Interviewer: The target is the PDZ domain of the probable periplasmic serine endoprotease DegP-like from Rickettsia conorii.

Target sequence: NLSITKNNITFGNLTEELRQKYTIPQDKMGIVITNIDEEESSFKIGDLITNINQKSIDDISKLEELYENAKKSDKKNILLLIERG

Starting minibinder: QETAFFMVGNGKRPTGESMAEWVLDNKAKNDPIADKLLKKAVKEASKKGKKNKRKALKQAKKTLKYFQRTDSTGAQLMTLVIRQIEKD

All structures and binding effects here are computed, not measured.

How does the variant with binder swaps F6->Q and P14->V bind compared with the start?

Designer: It is predicted to bind about as well, so the start remains the running best. Binder F6 sits in a largely hydrophobic pocket that includes target F11, F43, Y67, I78 and L80. In the variant, the binder's first strand slides along, and Q6 pairs its backbone with target L80 instead of I78. New backbone bonds may offset leaving the pocket. Binder loop position 14 only grazes target N77 either way.

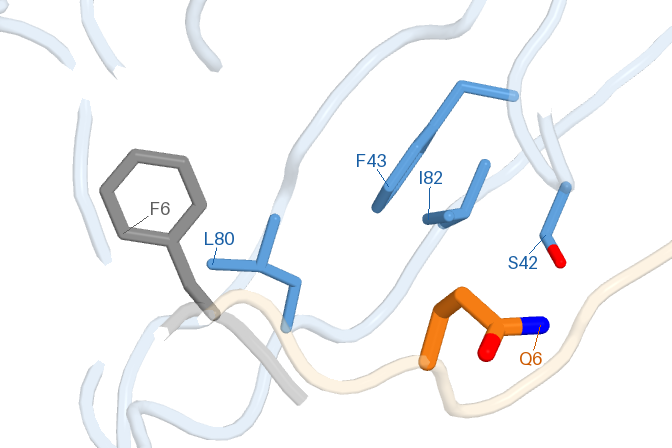
F6->Q near target S42, F43, L80 and I82, with the old binder laid onto the new pose (old side chain gray, new orange, target blue). The close-ups each come from a single predicted structure, whose polar contacts are dashed; the text follows the consensus of the predictions, so the two can differ.

Interviewer: What do F6->G and M7->D do to the strength of the complex?

Designer: They weaken it in the prediction, leaving no reliable pose. Glycine removes the pocket-filling ring, and aspartate replaces a methionine that lies against target K76. Either could be responsible.

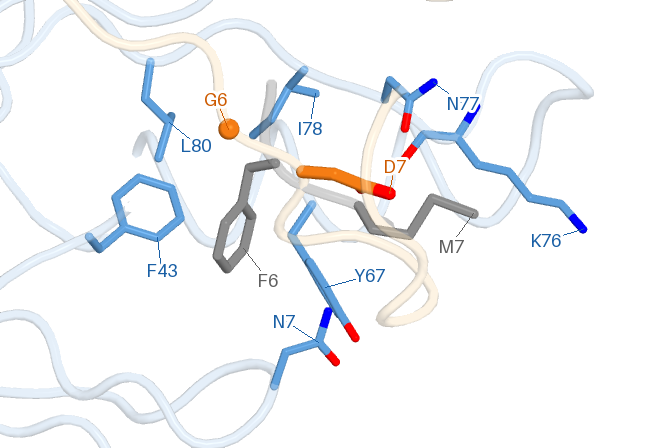
F6->G and M7->D, with target N7, F43, Y67 and K76.

Interviewer: Do M7->P and T79->I make this a better binder?

Designer: Yes, a far better one by prediction, and it becomes the running best. Binder P7 keeps the backbone hydrogen bond to target N7 but gives up methionine's contact with target K76, while binder S18 gains a backbone bond to target N77. Proline may hold the strand in a favorable shape. Position 79, in the binder's fourth helix, has no consistent target contact, though an indirect contribution is possible.

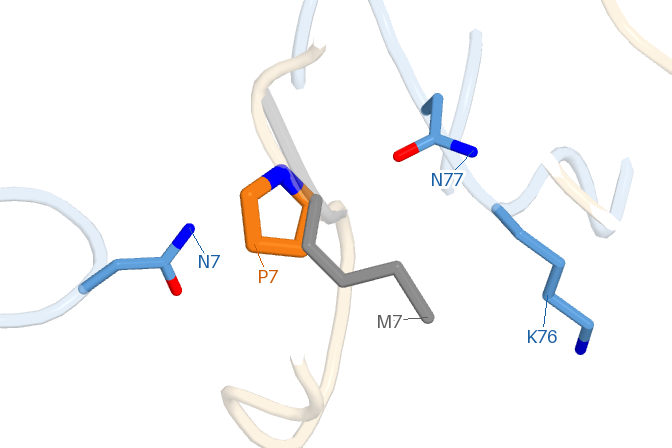
M7->P, with target N7, K76 and N77.

Interviewer: How does the variant with F6->E and T73->N compare with the running best?

Designer: Its predicted binding is far weaker. The pose shifts, E6 pairs with the backbone of target L80, and binder V8 and G9 lose their hold on target Y67. A charge probably suits the pocket poorly. N73, in the fourth helix, does gain a hydrogen bond to target Q54.

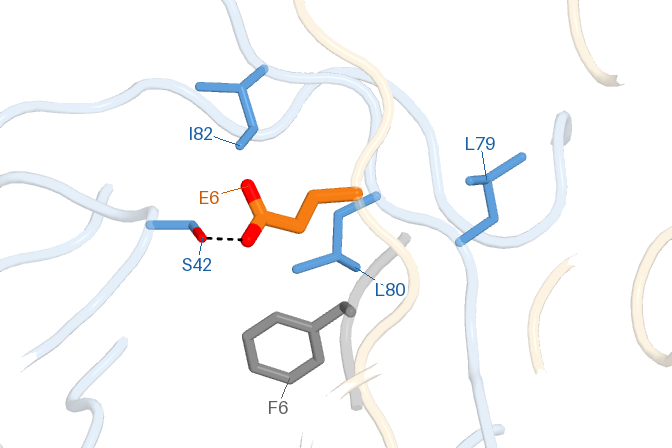
F6->E near target S42, L80 and I82, with the old binder laid onto the new pose.

Interviewer: What do E2->D and F6->G do to the complex?

Designer: They are predicted to weaken it greatly, and its arrangement becomes uncertain. Binder E2 forms a salt bridge with target R84, which the shorter aspartate might struggle to reach, and glycine again offers the pocket nothing.

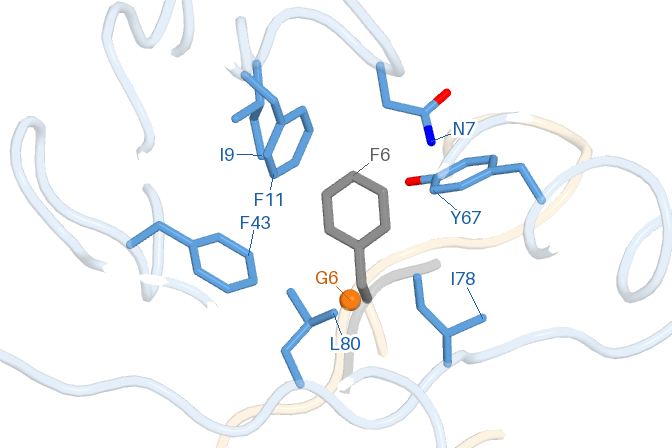
F6->G, with target F11, F43, Y67 and L80.

Interviewer: Do F6->S and P7->Y improve the binder?

Designer: No, it is predicted to be far worse, with no dependable pose. Serine is small and polar where phenylalanine buries a broad surface, and tyrosine removes proline's backbone restraint. Both losses could matter.

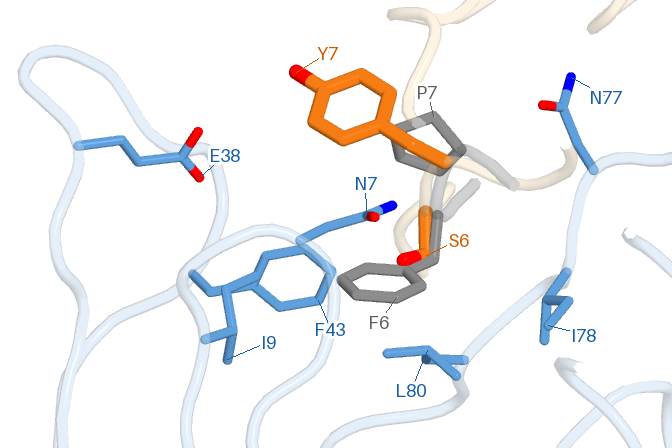
F6->S and P7->Y, with target N7, F43, I78 and L80.

Interviewer: How does the variant with E2->H and F6->H bind?

Designer: Far more weakly than the running best, as modelled. H2 keeps the backbone pairing with target I82 but loses the salt bridge. H6 stays in the pocket and hydrogen-bonds to the backbone of target K6, yet loses the target's aromatic F11, F43 and Y67. The smaller, more polar ring seems a poor filler.

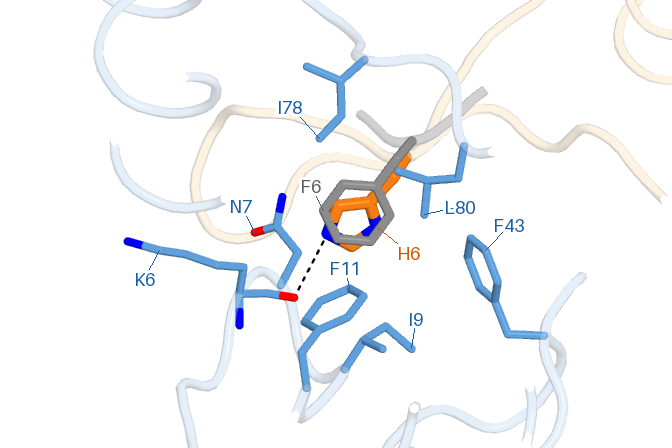
F6->H, with target K6, I9, F11 and F43.

Interviewer: What do F6->R and S18->G do to the strength of the complex?

Designer: They sharply lower its computed strength, and no clear pose emerges. Arginine would bring a charge into hydrophobic surroundings. Glycine removes the hydroxyl with which binder S18 bonds to target N77, and may loosen the binder's first helix.

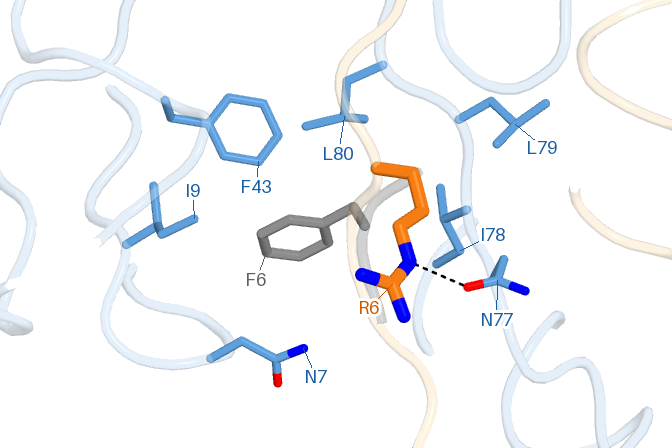
F6->R, with target I9, F43, I78 and L80.

Interviewer: Do F6->M and S18->K make a better binder?

Designer: No, a far worse one by prediction. M6 still touches target F11, Y67, I78 and L80, but no longer K6, N7 or F43. K18 loses serine's contacts with target K76 and N77, and binder E2 loses its salt bridge. With several losses together, methionine cannot take all the blame.

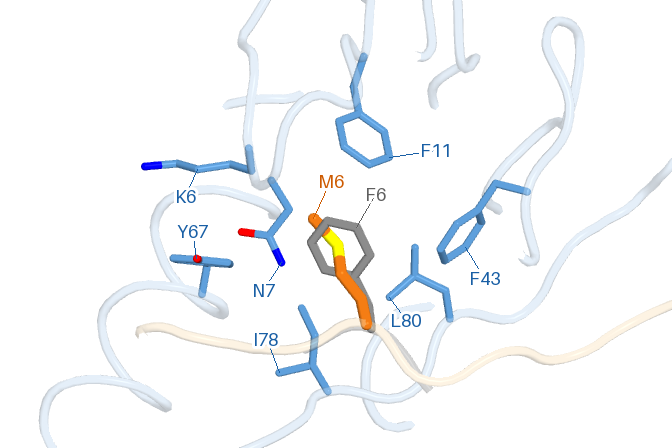
F6->M, with target F11, F43, Y67 and L80.

Interviewer: How does the variant with G9->W and W22->H compare?

Designer: It is expected to bind far more weakly and cannot be placed reliably. Binder G9 sits in a loop whose backbone bonds to target Y67, and tryptophan may not fit there. Binder W22, in the first helix, hydrogen-bonds to target N53 and covers target Q54, N77 and L79, a surface histidine probably cannot span.

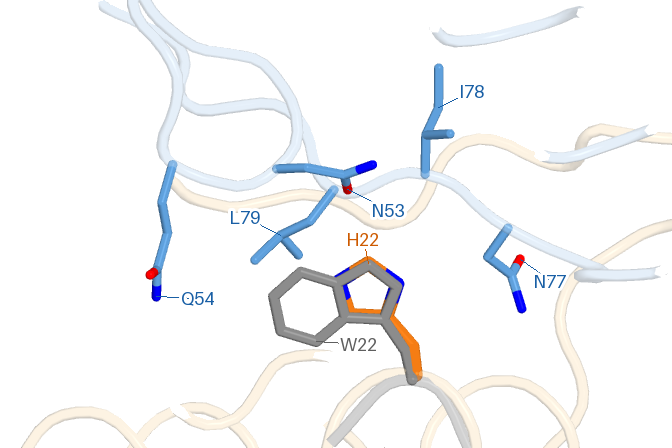
W22->H, with target N53, Q54, N77 and L79.

Interviewer: What do P7->I and S18->W do to the complex?

Designer: They weaken it greatly in the prediction, leaving the pose unresolved. Isoleucine lacks proline's rigidity, and tryptophan may be too bulky where serine nestles against target K76 and N77.

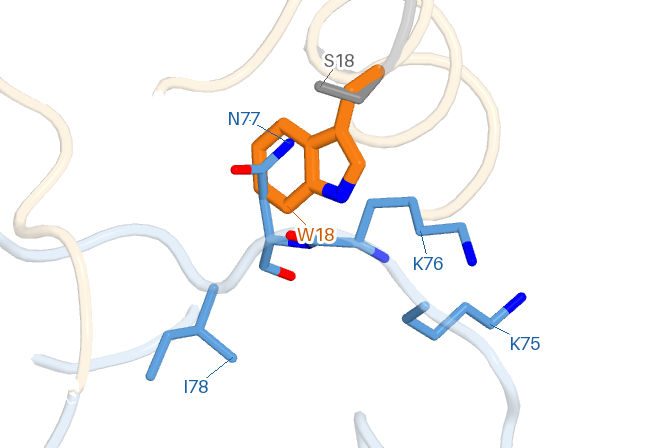
S18->W near target K75, K76 and N77, with the variant laid onto the earlier design's pose.

Interviewer: Do E2->D and F5->V improve the binder?

Designer: No, the prediction is far worse, without a trustworthy pose. On the binder's strand, F5 rests against target N77 and L79, and valine would cover less of them. Shortening E2 may also strain its bridge to target R84.

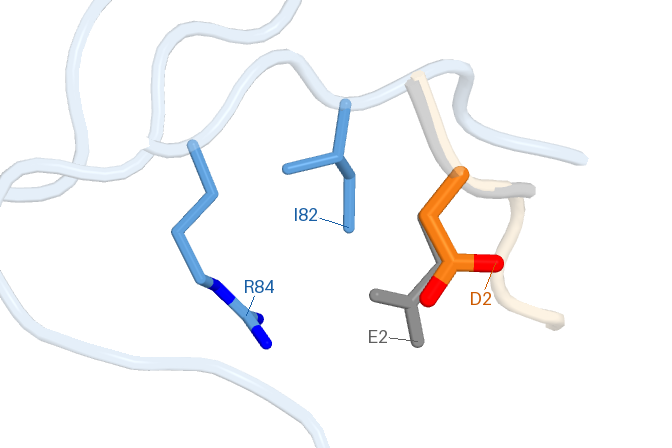
E2->D, with target I82 and R84.

Interviewer: How does the variant with E2->H and K27->F bind?

Designer: More tightly, as modelled, so it becomes the running best. H2 trades the salt bridge for side-chain contact with target I82, and binder Q1 now meets target E83. In the first helix, F27 lies against target Q54, which lysine only brushes. The bridge appears dispensable, and the added packing may explain the gain, though neither swap is isolated.

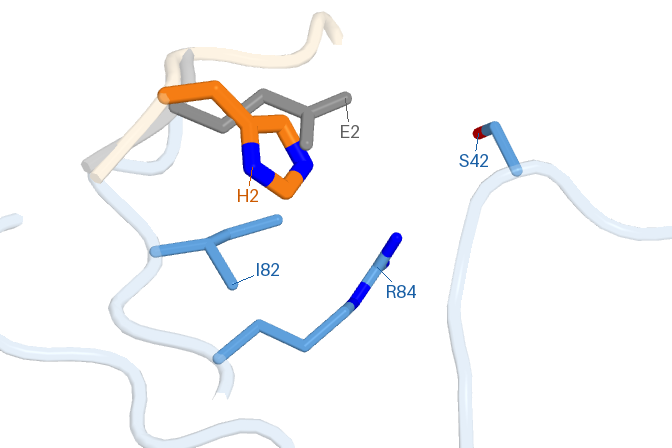
E2->H, with target S42, I82 and R84.

Interviewer: What do F6->Y and S18->D do to the strength of the complex?

Designer: They are predicted to weaken it. Y6 keeps the pocket contacts and adds a hydrogen bond to the backbone of target K6. D18 keeps the backbone bond to target N77 but loses serine's side-chain bond. That loss, or the cost of burying tyrosine's hydroxyl, may outweigh the addition.

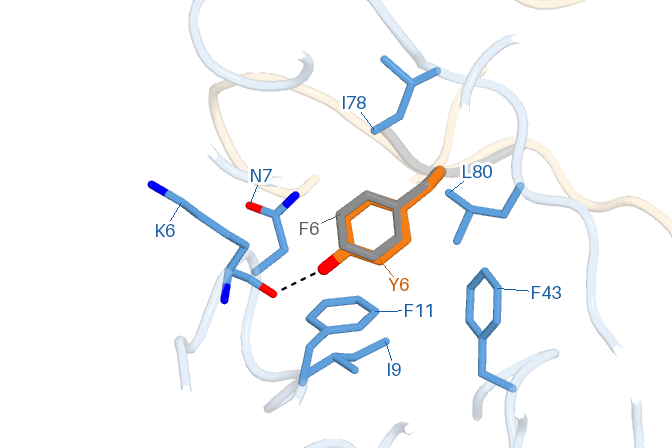
F6->Y, with target K6, I9, F11 and F43.

Interviewer: Do P7->M and F27->K make this a better binder?

Designer: No, restoring these starting residues makes it far worse in the prediction. M7 regains target K76, but binder S18 loses its backbone bond to target N77, and K27 lets go of target Q54. That backbone bond comes and goes with proline, suggesting that P7 helps seat the helix, though the two swaps' effects cannot be separated.

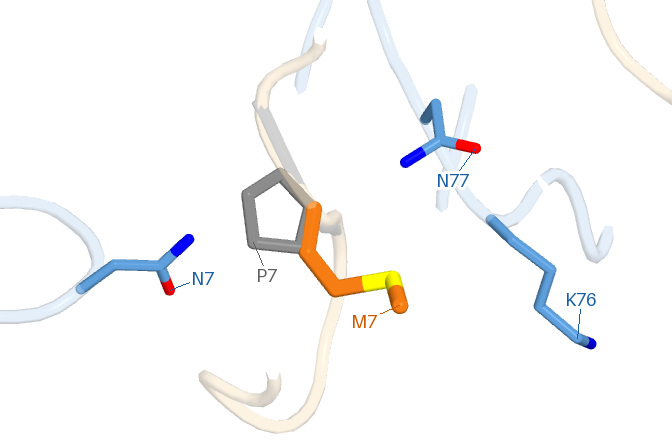
P7->M, with target N7, K76 and N77.

Interviewer: How does the variant with T3->Y and N10->Q compare with the running best?

Designer: It is predicted to bind more tightly, and both swaps are kept. On the strand, Y3 lies across target L79 and L81, which threonine only skims. In the loop, Q10 hydrogen-bonds to target N8, whereas asparagine hardly reaches the target. Both longer side chains plausibly help.

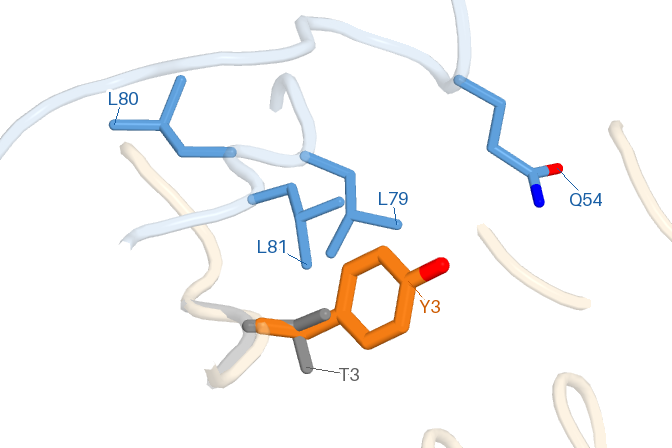
T3->Y, with target Q54, L79, L80 and L81.

Interviewer: Which design is best overall?

Designer: That one, carrying E2->H, T3->Y, M7->P, N10->Q, K27->F and T79->I. It is predicted to bind far better than the start, with a confidently modelled interface.

Final sequence: QHYAFFPVGQGKRPTGESMAEWVLDNFAKNDPIADKLLKKAVKEASKKGKKNKRKALKQAKKTLKYFQRTDSTGAQLMILVIRQIEKD

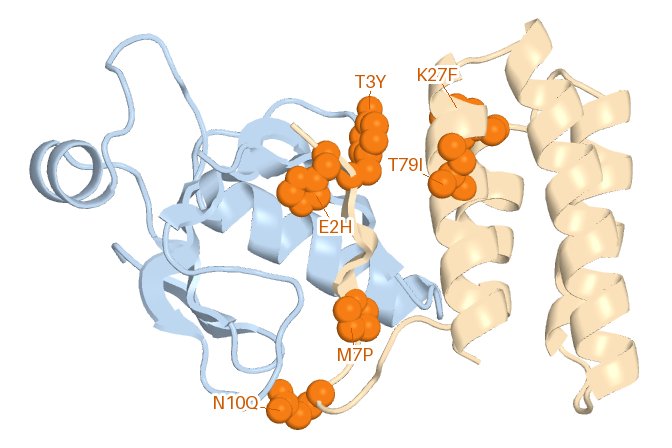
The whole final complex, with the target pale blue, the binder pale orange and side chains that differ from the start as orange spheres.

Interviewer: What does this target want from a binder?

Designer: The predictions favor a strand and adjoining loop whose backbone at positions 2, 4, 6 and 8 pairs with target I82, L80, I78 and K76. Binder F6 fills the hydrophobic pocket, while V8 lies against target Y67 and A70. Aromatic side chains at binder positions 3 and 5 cover the area around target L79. The best design also has histidine at 2, rigid proline at 7, glycine at 9 and hydrogen-bonding glutamine at 10. From the binder's first helix, the predictions favor small, polar S18 against target N77, with aromatic W22 and F27 beside target N53 and Q54.

They argue against shrinking binder positions 5 or 22, enlarging 9, or replacing S18 or F6. Every variant lacking F6 fares worse, except the glutamine one, which only breaks even in a shifted pose. Because the swaps come in pairs, each single-position preference remains an inference.